The target is a DUF86 domain-containing protein from Flavobacteriales.

Target sequence: MKNNTKIFLLHILESIEKLEEITATTSKNQFLENWIIQDAILKNFIVIGEAVANIDEEIKQKYSSVNWRGAKSMRNFIVHEYFSVDLNFVWETILETIPSFKKDLSTIIKDFD

Starting binder: PLDFLGFVILGKSAIYLRKNGFSEEEAKDILARLRATLERIVEENGSLEPPDATADETIDRGMDILKEVINQ

In silico complex, binder last:
Amino acid sequence: MKNNTKIFLLHILESIEKLEEITATTSKNQFLENWIIQDAILKNFIVIGEAVANIDEEIKQKYSSVNWRGAKSMRNFIVHEYFSVDLNFVWETILETIPSFKKDLSTIIKDFD
Amino acid sequence: PLDFLGFVILGKSAIYLRKNGFSEEEAKDILARLRATLERIVEENGSLEPPDATADETIDRGMDILKEVINQ
């Protein structure tokens, strides 16, 4: 149980770090014009939401201030509207929402060692 | 700053406005007003989710707010 949850948390953090690397090395205009960068970003949101779905509900209840359901809802939205999604809001989610989500998950990881 | 559900609501709203024939200028204005409302809710409550609402219920409420903003 504990090791399984930690594995999914590390997968989420790895995908977050990929999103951060992309925004650190790519401009918003490059993202809007480059389908390879778009697919890399969208894929990582999907990976995050899938990993969140695999975390035990007991853990999510213990750390209920973390936005687990929001992360899953973002994945569901992206999967269902992959070719229709407004890429501006995707970019803004990385800048505005991901940092606090990362901080929350890093705190949980420290509780596991 | 807006949370995950806020951006899902904005994204769904942008698709809705595009499908329902709003001009780019109209959609931009409506989305800006919707975003301001959602940011206020997050600021006041810490999240868009009421304590006993599901994520789907919260998204549906956001779409209701969109329809109110459209009628302003």

The structures and effects below are computed predictions, plausible but never checked by measurement.

The first step combined L2E and R18Y. Binder L2 made a backbone hydrogen bond to target T97, and binder R18 hydrogen-bonded to the backbone of target S84. Per the run, the pair appeared to compromise predicted binding severely. The model could not place this variant reliably, so there were no contacts to interpret, and the starting design remained the template.

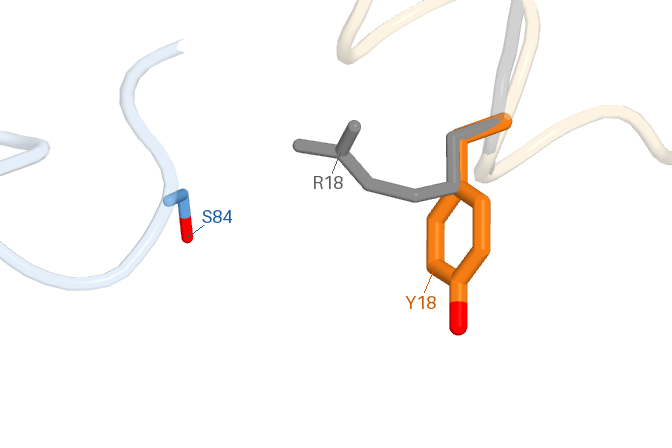
R18Y near target S84, with the variant overlaid on the earlier pose (old side chain gray, new one orange, target residues blue). Dashes in these pictures mark polar contacts in a single prediction; some don't hold up in repeat predictions, and the text doesn't count them.

Next came A14S, where the alanine in the binder's first helix only grazed target D86 and F89. With this mutation, binding would probably be improved. The serine sat against D86 and hydrogen-bonded to it, likely because a small hydroxyl suits a nearby carboxylate without needing much room. This variant became the template.

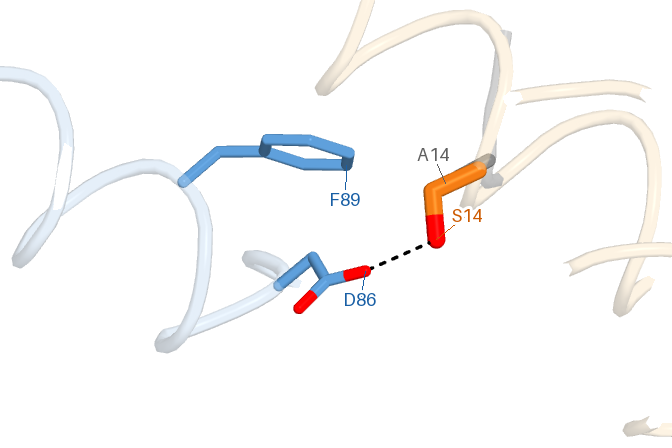
A14S with target D86 and F89.

V8I and G11M followed in the same helix. V8 rested on target M74 and F77, while G11 hardly reached target F77 and F89. Relative to the template, the pair seemed to favor complex formation. I8 added target S73, and M11 nestled among target M74, F77, V85 and F89. The extra nonpolar bulk probably filled space over this hydrophobic patch, though the credit could not be divided. Both were carried forward.

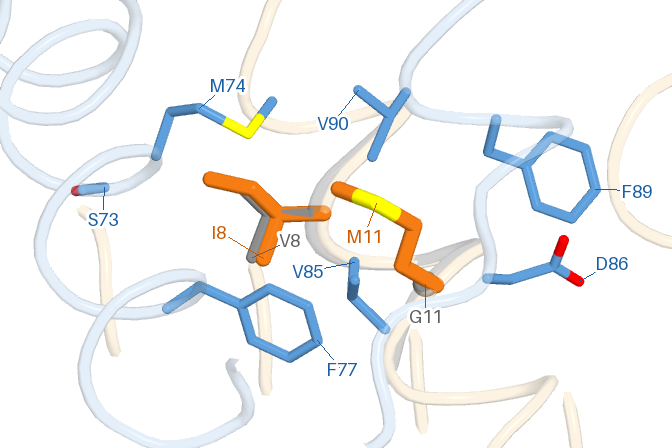
V8I and G11M with target S73, M74, F77, V85, D86, F89 and V90.

L5K replaced a binder leucine lying against target G70. The change seemed to hurt in the model and was dropped. The lysine only skimmed target N67, R69 and G70, perhaps because it gave up a nonpolar contact and brought a positive charge close to R69.

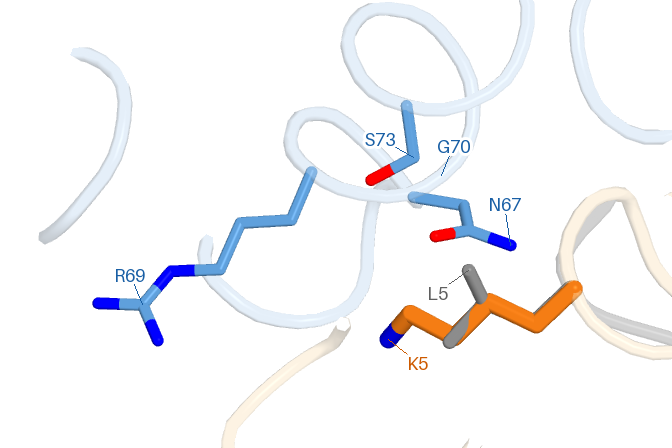
L5K with target N67, R69, G70 and S73.

The next step paired R35K in the second helix with E49G in a loop. In the template, R35 formed a salt bridge with target E96, and E49 formed one with target R69. For this pair, predicted binding was higher. K35 bridged to both E92 and E96 of the target, G49 had no lasting contact, and binder A55 settled against R69. Better charge pairing or a more flexible loop may have outweighed the lost bridge, but neither mutation was tested alone. Both joined the template.

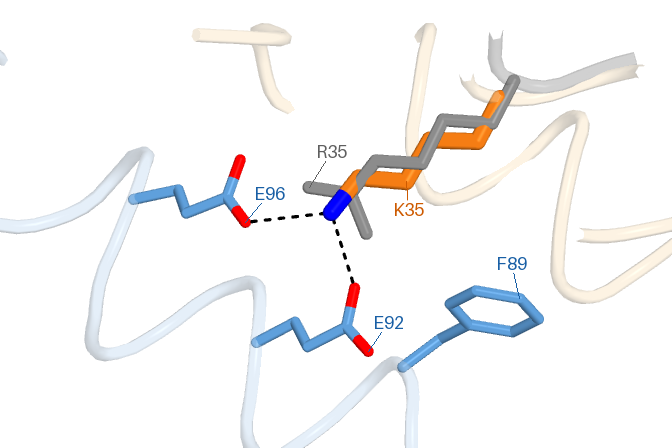
R35K with target F89, E92 and E96.

A55T altered the third-helix alanine that now leaned on target R69. Per the run, it appeared neutral for predicted binding. Threonine kept the same contact and apparently added nothing useful, so alanine stayed.

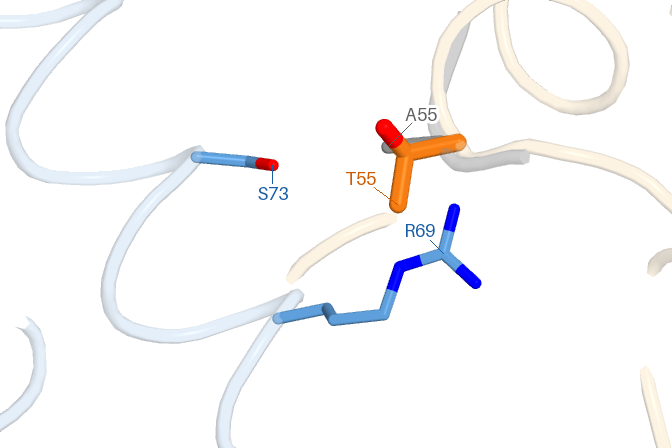
A55T with target R69 and S73.

L2H changed the binder loop residue whose backbone bonded to target T97. With histidine there, binding would probably be compromised. The backbone bond survived, and binder L5 made contact with target G70, so the contacts did not explain the decline. The template kept L2.

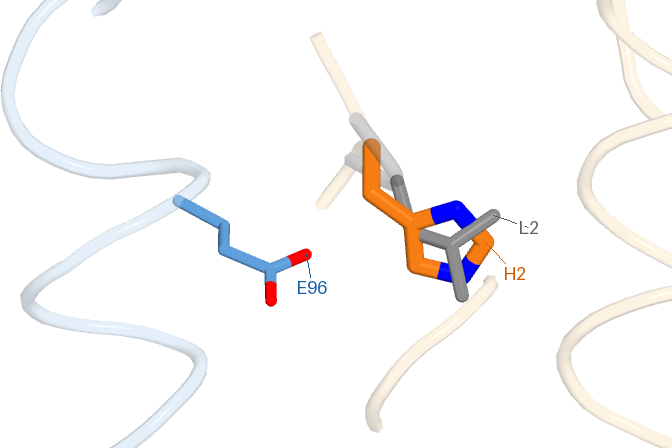
L2H with target E96.

A55E returned to the binder alanine beside target R69. Relative to the template, it seemed to leave modelled complex formation about the same. The glutamate kept the contact and added a salt bridge to R69, but exposed ion pairs often barely repay the cost of shedding water, which may have applied here. It was not adopted.

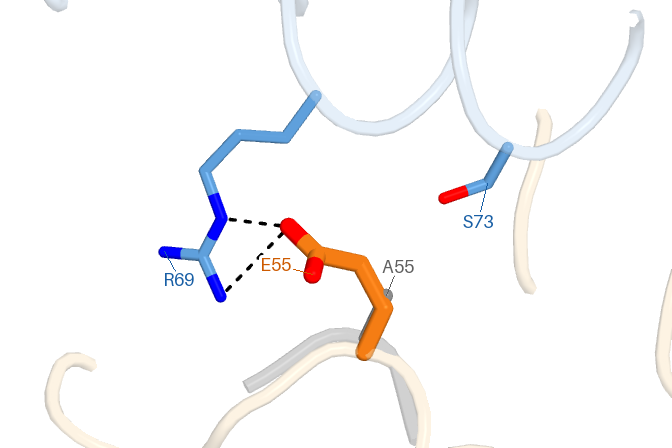
A55E with target R69 and S73.

F4W and A55G were tried together. F4, in the first helix, sat in a pocket lined by target N67, G70, A71, M74, T93, T97, I98 and F101, while A55 touched target R69. The combination seemed to hurt in the model and was discarded. W4 reached target F45 but lost T93, and G55 only brushed target R69 and S73. Binder L5 and F7 found new contacts, but the L2–T97, F7–F89 and K35–E96 links (binder residue first) disappeared. The larger ring may have shifted the binder, though the glycine could also have loosened its own helix.

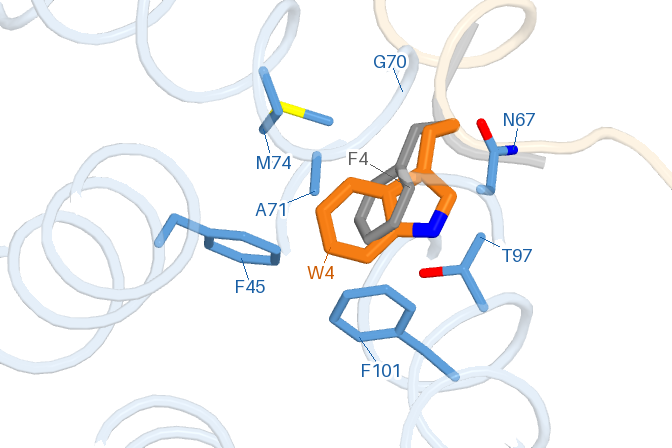
F4W with target F45, N67, G70, A71, M74, T97 and F101.

L10S replaced a first-helix leucine resting on target F89. For this mutation, predicted binding was lower. Serine still touched F89, but a small polar side chain probably covered the aromatic ring less well. Leucine was retained.

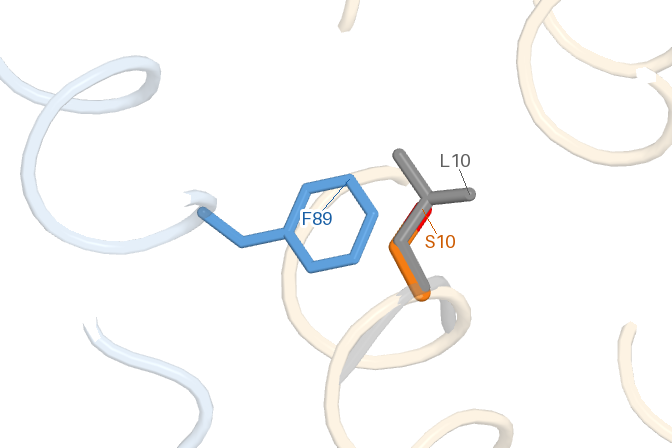
L10S with target F89.

L31V shortened a second-helix leucine that also met target F89. Per the run, it appeared to weaken predicted binding, and the template was unchanged. Valine still reached F89, but binder M11 lost target V85, suggesting that the shorter, branched side chain disturbed the surrounding hydrophobic cluster.

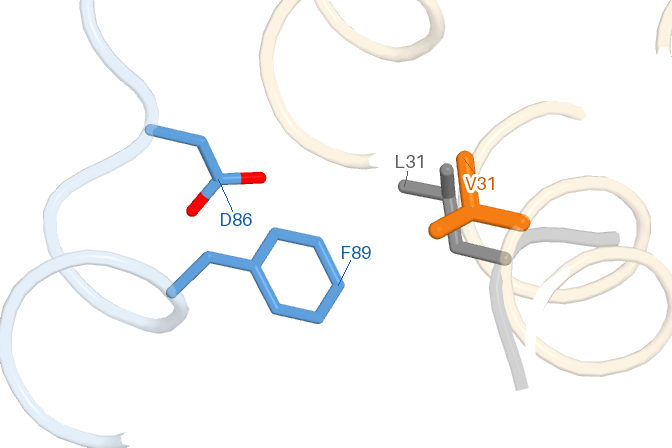
L31V with target D86 and F89.

The following step combined D3S with the reversion S14A. Binder D3 lay at the fringe of target N67 and T97, and S14 hydrogen-bonded to target D86. If both were made, binding would probably be compromised. S3 remained peripheral, while A14 touched D86 without the hydrogen bond. That loss was the likelier cause, given the earlier gain from A14S alone. Neither mutation was kept.

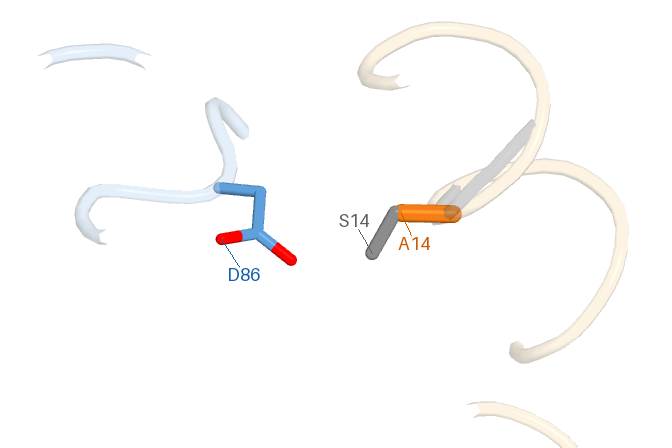
S14A with target D86.

F4Y added a hydroxyl to the binder ring in the pocket around target M74 and F101. Relative to the template, it seemed to disfavor complex formation strongly. Y4 gained target F45 but lost T97 and I98, and although binder F7 picked up T97, the backbone bond from L2 was gone. The pocket probably had neither the room nor a polar partner for the hydroxyl. F4 stayed.

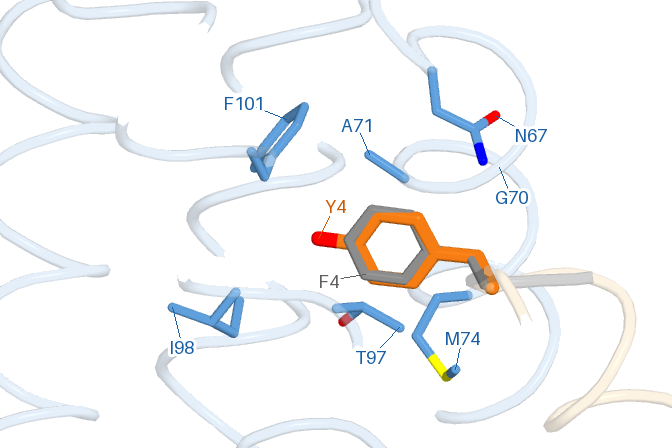
F4Y with target N67, G70, A71, M74, T97, I98 and F101.

D3S was then paired with A32K. Binder D3 only grazed target N67 and T97, and A32 in the second helix had no consistent target contact. The changes seemed to do next to nothing in the model and were left out. S3 stayed marginal and K32 found no partner, which supported the idea that S14A had caused the earlier decline.

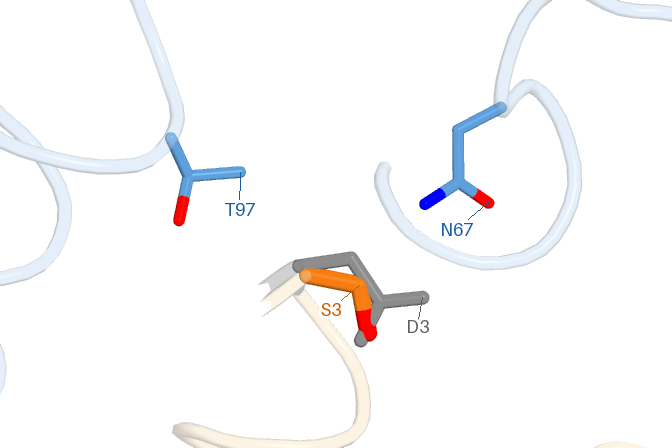
D3S with target N67 and T97.

A53D changed a binder loop residue whose backbone hydrogen-bonded to target R69. For this mutation, predicted binding was roughly steady. Aspartate preserved the bond without forming a salt bridge, so the main chain was probably what mattered here. The template kept A53.

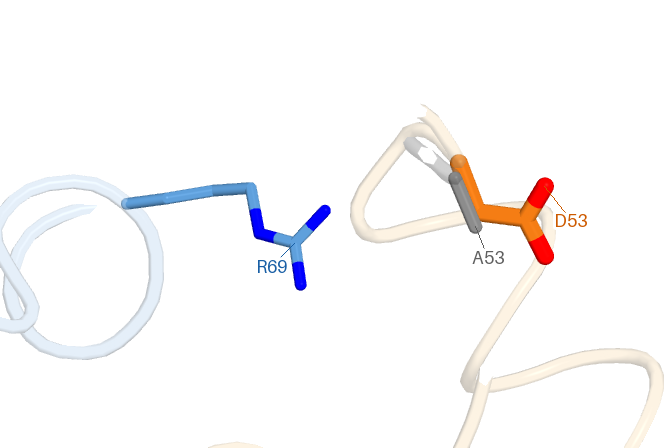
A53D with target R69.

F4I and M11V came next. Binder F4 filled its pocket, and M11 spanned target M74, F77, V85 and F89. Per the run, the pair appeared to cut predicted binding sharply and was rejected. No dependable bound structure emerged. Shorter, β-branched side chains may have underfilled both sites, but their separate effects were unknown.

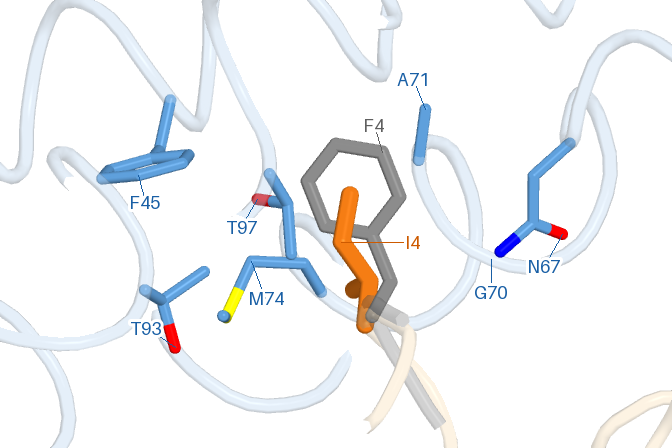
F4I with target F45, N67, G70, A71, M74, T93 and T97.

L10Y was combined with E39N. Binder L10 lay on target F89, while E39 in the second helix sat near the similarly charged target E96. If these were made, binding would probably be badly compromised. N39 removed the charge conflict and Y10 still touched F89, but the binder's M11–V85, S14–D86 and L31–F89 packing with the target was lost. Crowding by the tyrosine was a plausible cause, though it was not isolated. Both were dropped.

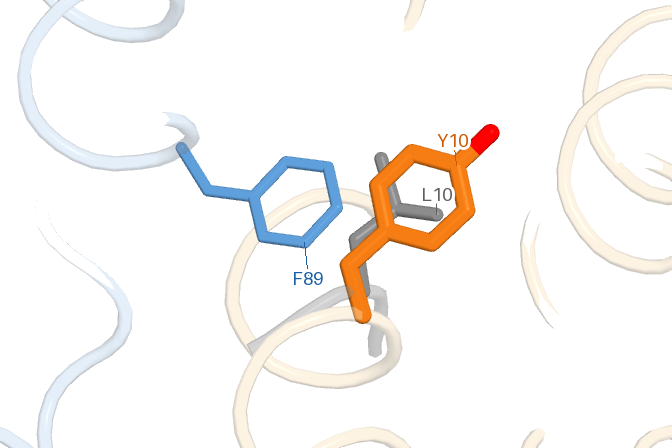
L10Y with target F89.

Another step joined L10Y with R18Y, replacing the binder leucine on target F89 and the arginine bonded to the backbone of target S84. Relative to the template, the pair seemed to disfavor complex formation heavily and was set aside. The model gave no trustworthy placement. Each mutation had already appeared in a much poorer variant, but never alone, so either or both could have been responsible.

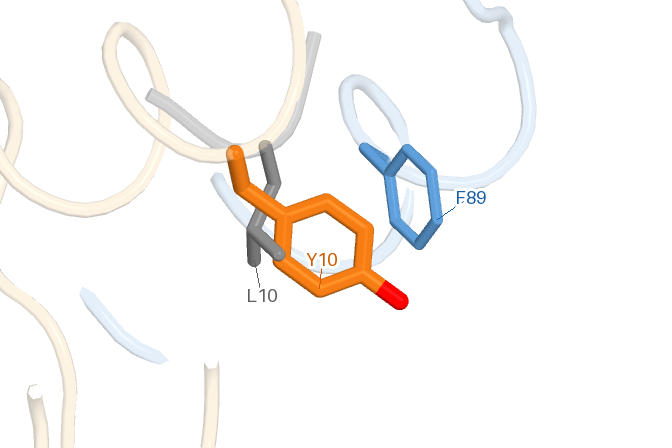
L10Y with target F89.

L10V and K35V were made together, where binder L10 touched target F89 and K35 bridged to target E92 and E96. The changes seemed to hurt in the model and were not kept. V10 still met F89, but V35 only brushed it and could form no salt bridges. Binder M11 traded target V85 for V90, and L31 lost F89. Both the missing charge and the rearranged cluster probably contributed.

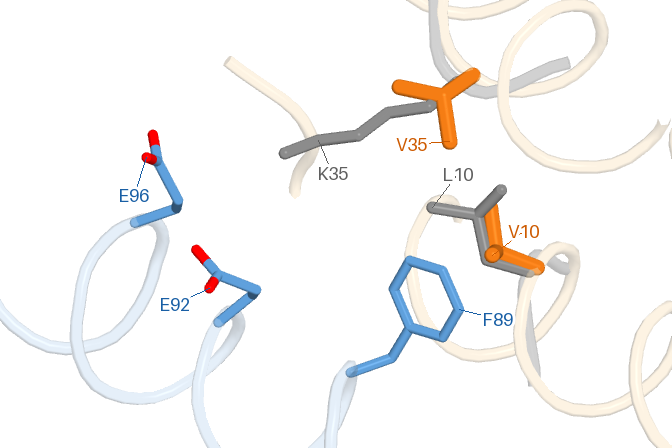
K35V and L10V with target F89, E92 and E96.

The best design carried V8I, G11M, A14S, R35K and E49G. It was predicted to bind far better than the start, with a confidently modelled interface.

Final binder: PLDFLGFIILMKSSIYLRKNGFSEEEAKDILARLKATLERIVEENGSLGPPDATADETIDRGMDILKEVINQ

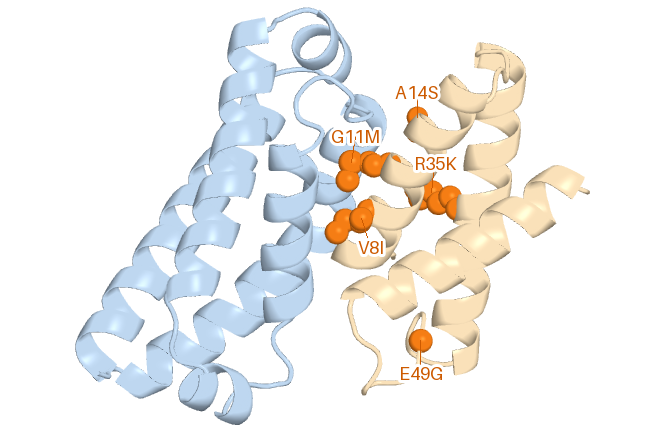
The final complex, with the target pale blue, the binder pale orange and side chains that differ from the start as orange spheres.

Overall, the predictions favored a snug hydrophobic face on the binder's first helix. They preferred phenylalanine at position 4 in the target pocket around M74, I98 and F101, and isoleucine at 8 with methionine at 11 over target M74 and F77. Leucines at 10 and 31 suited target F89, alongside binder F7, which was never varied. Around this core, they favored a small hydrogen-bond donor at 14 for target D86 and a positive residue at 35 for target E92 and E96, with lysine adopted together with G49. The best design also retained L2, L5 and R18.

The predictions argued against a hydroxyl on the ring at 4, lysine at 5, histidine at 2 and smaller side chains at 10 or 31. Tyrosine at 10 or 18 and tryptophan or isoleucine at 4 also looked risky, though they were seen only in pairs. Binder positions 3, 32, 53 and 55 tolerated some substitutions, but even a new salt bridge to target R69 brought no predicted gain.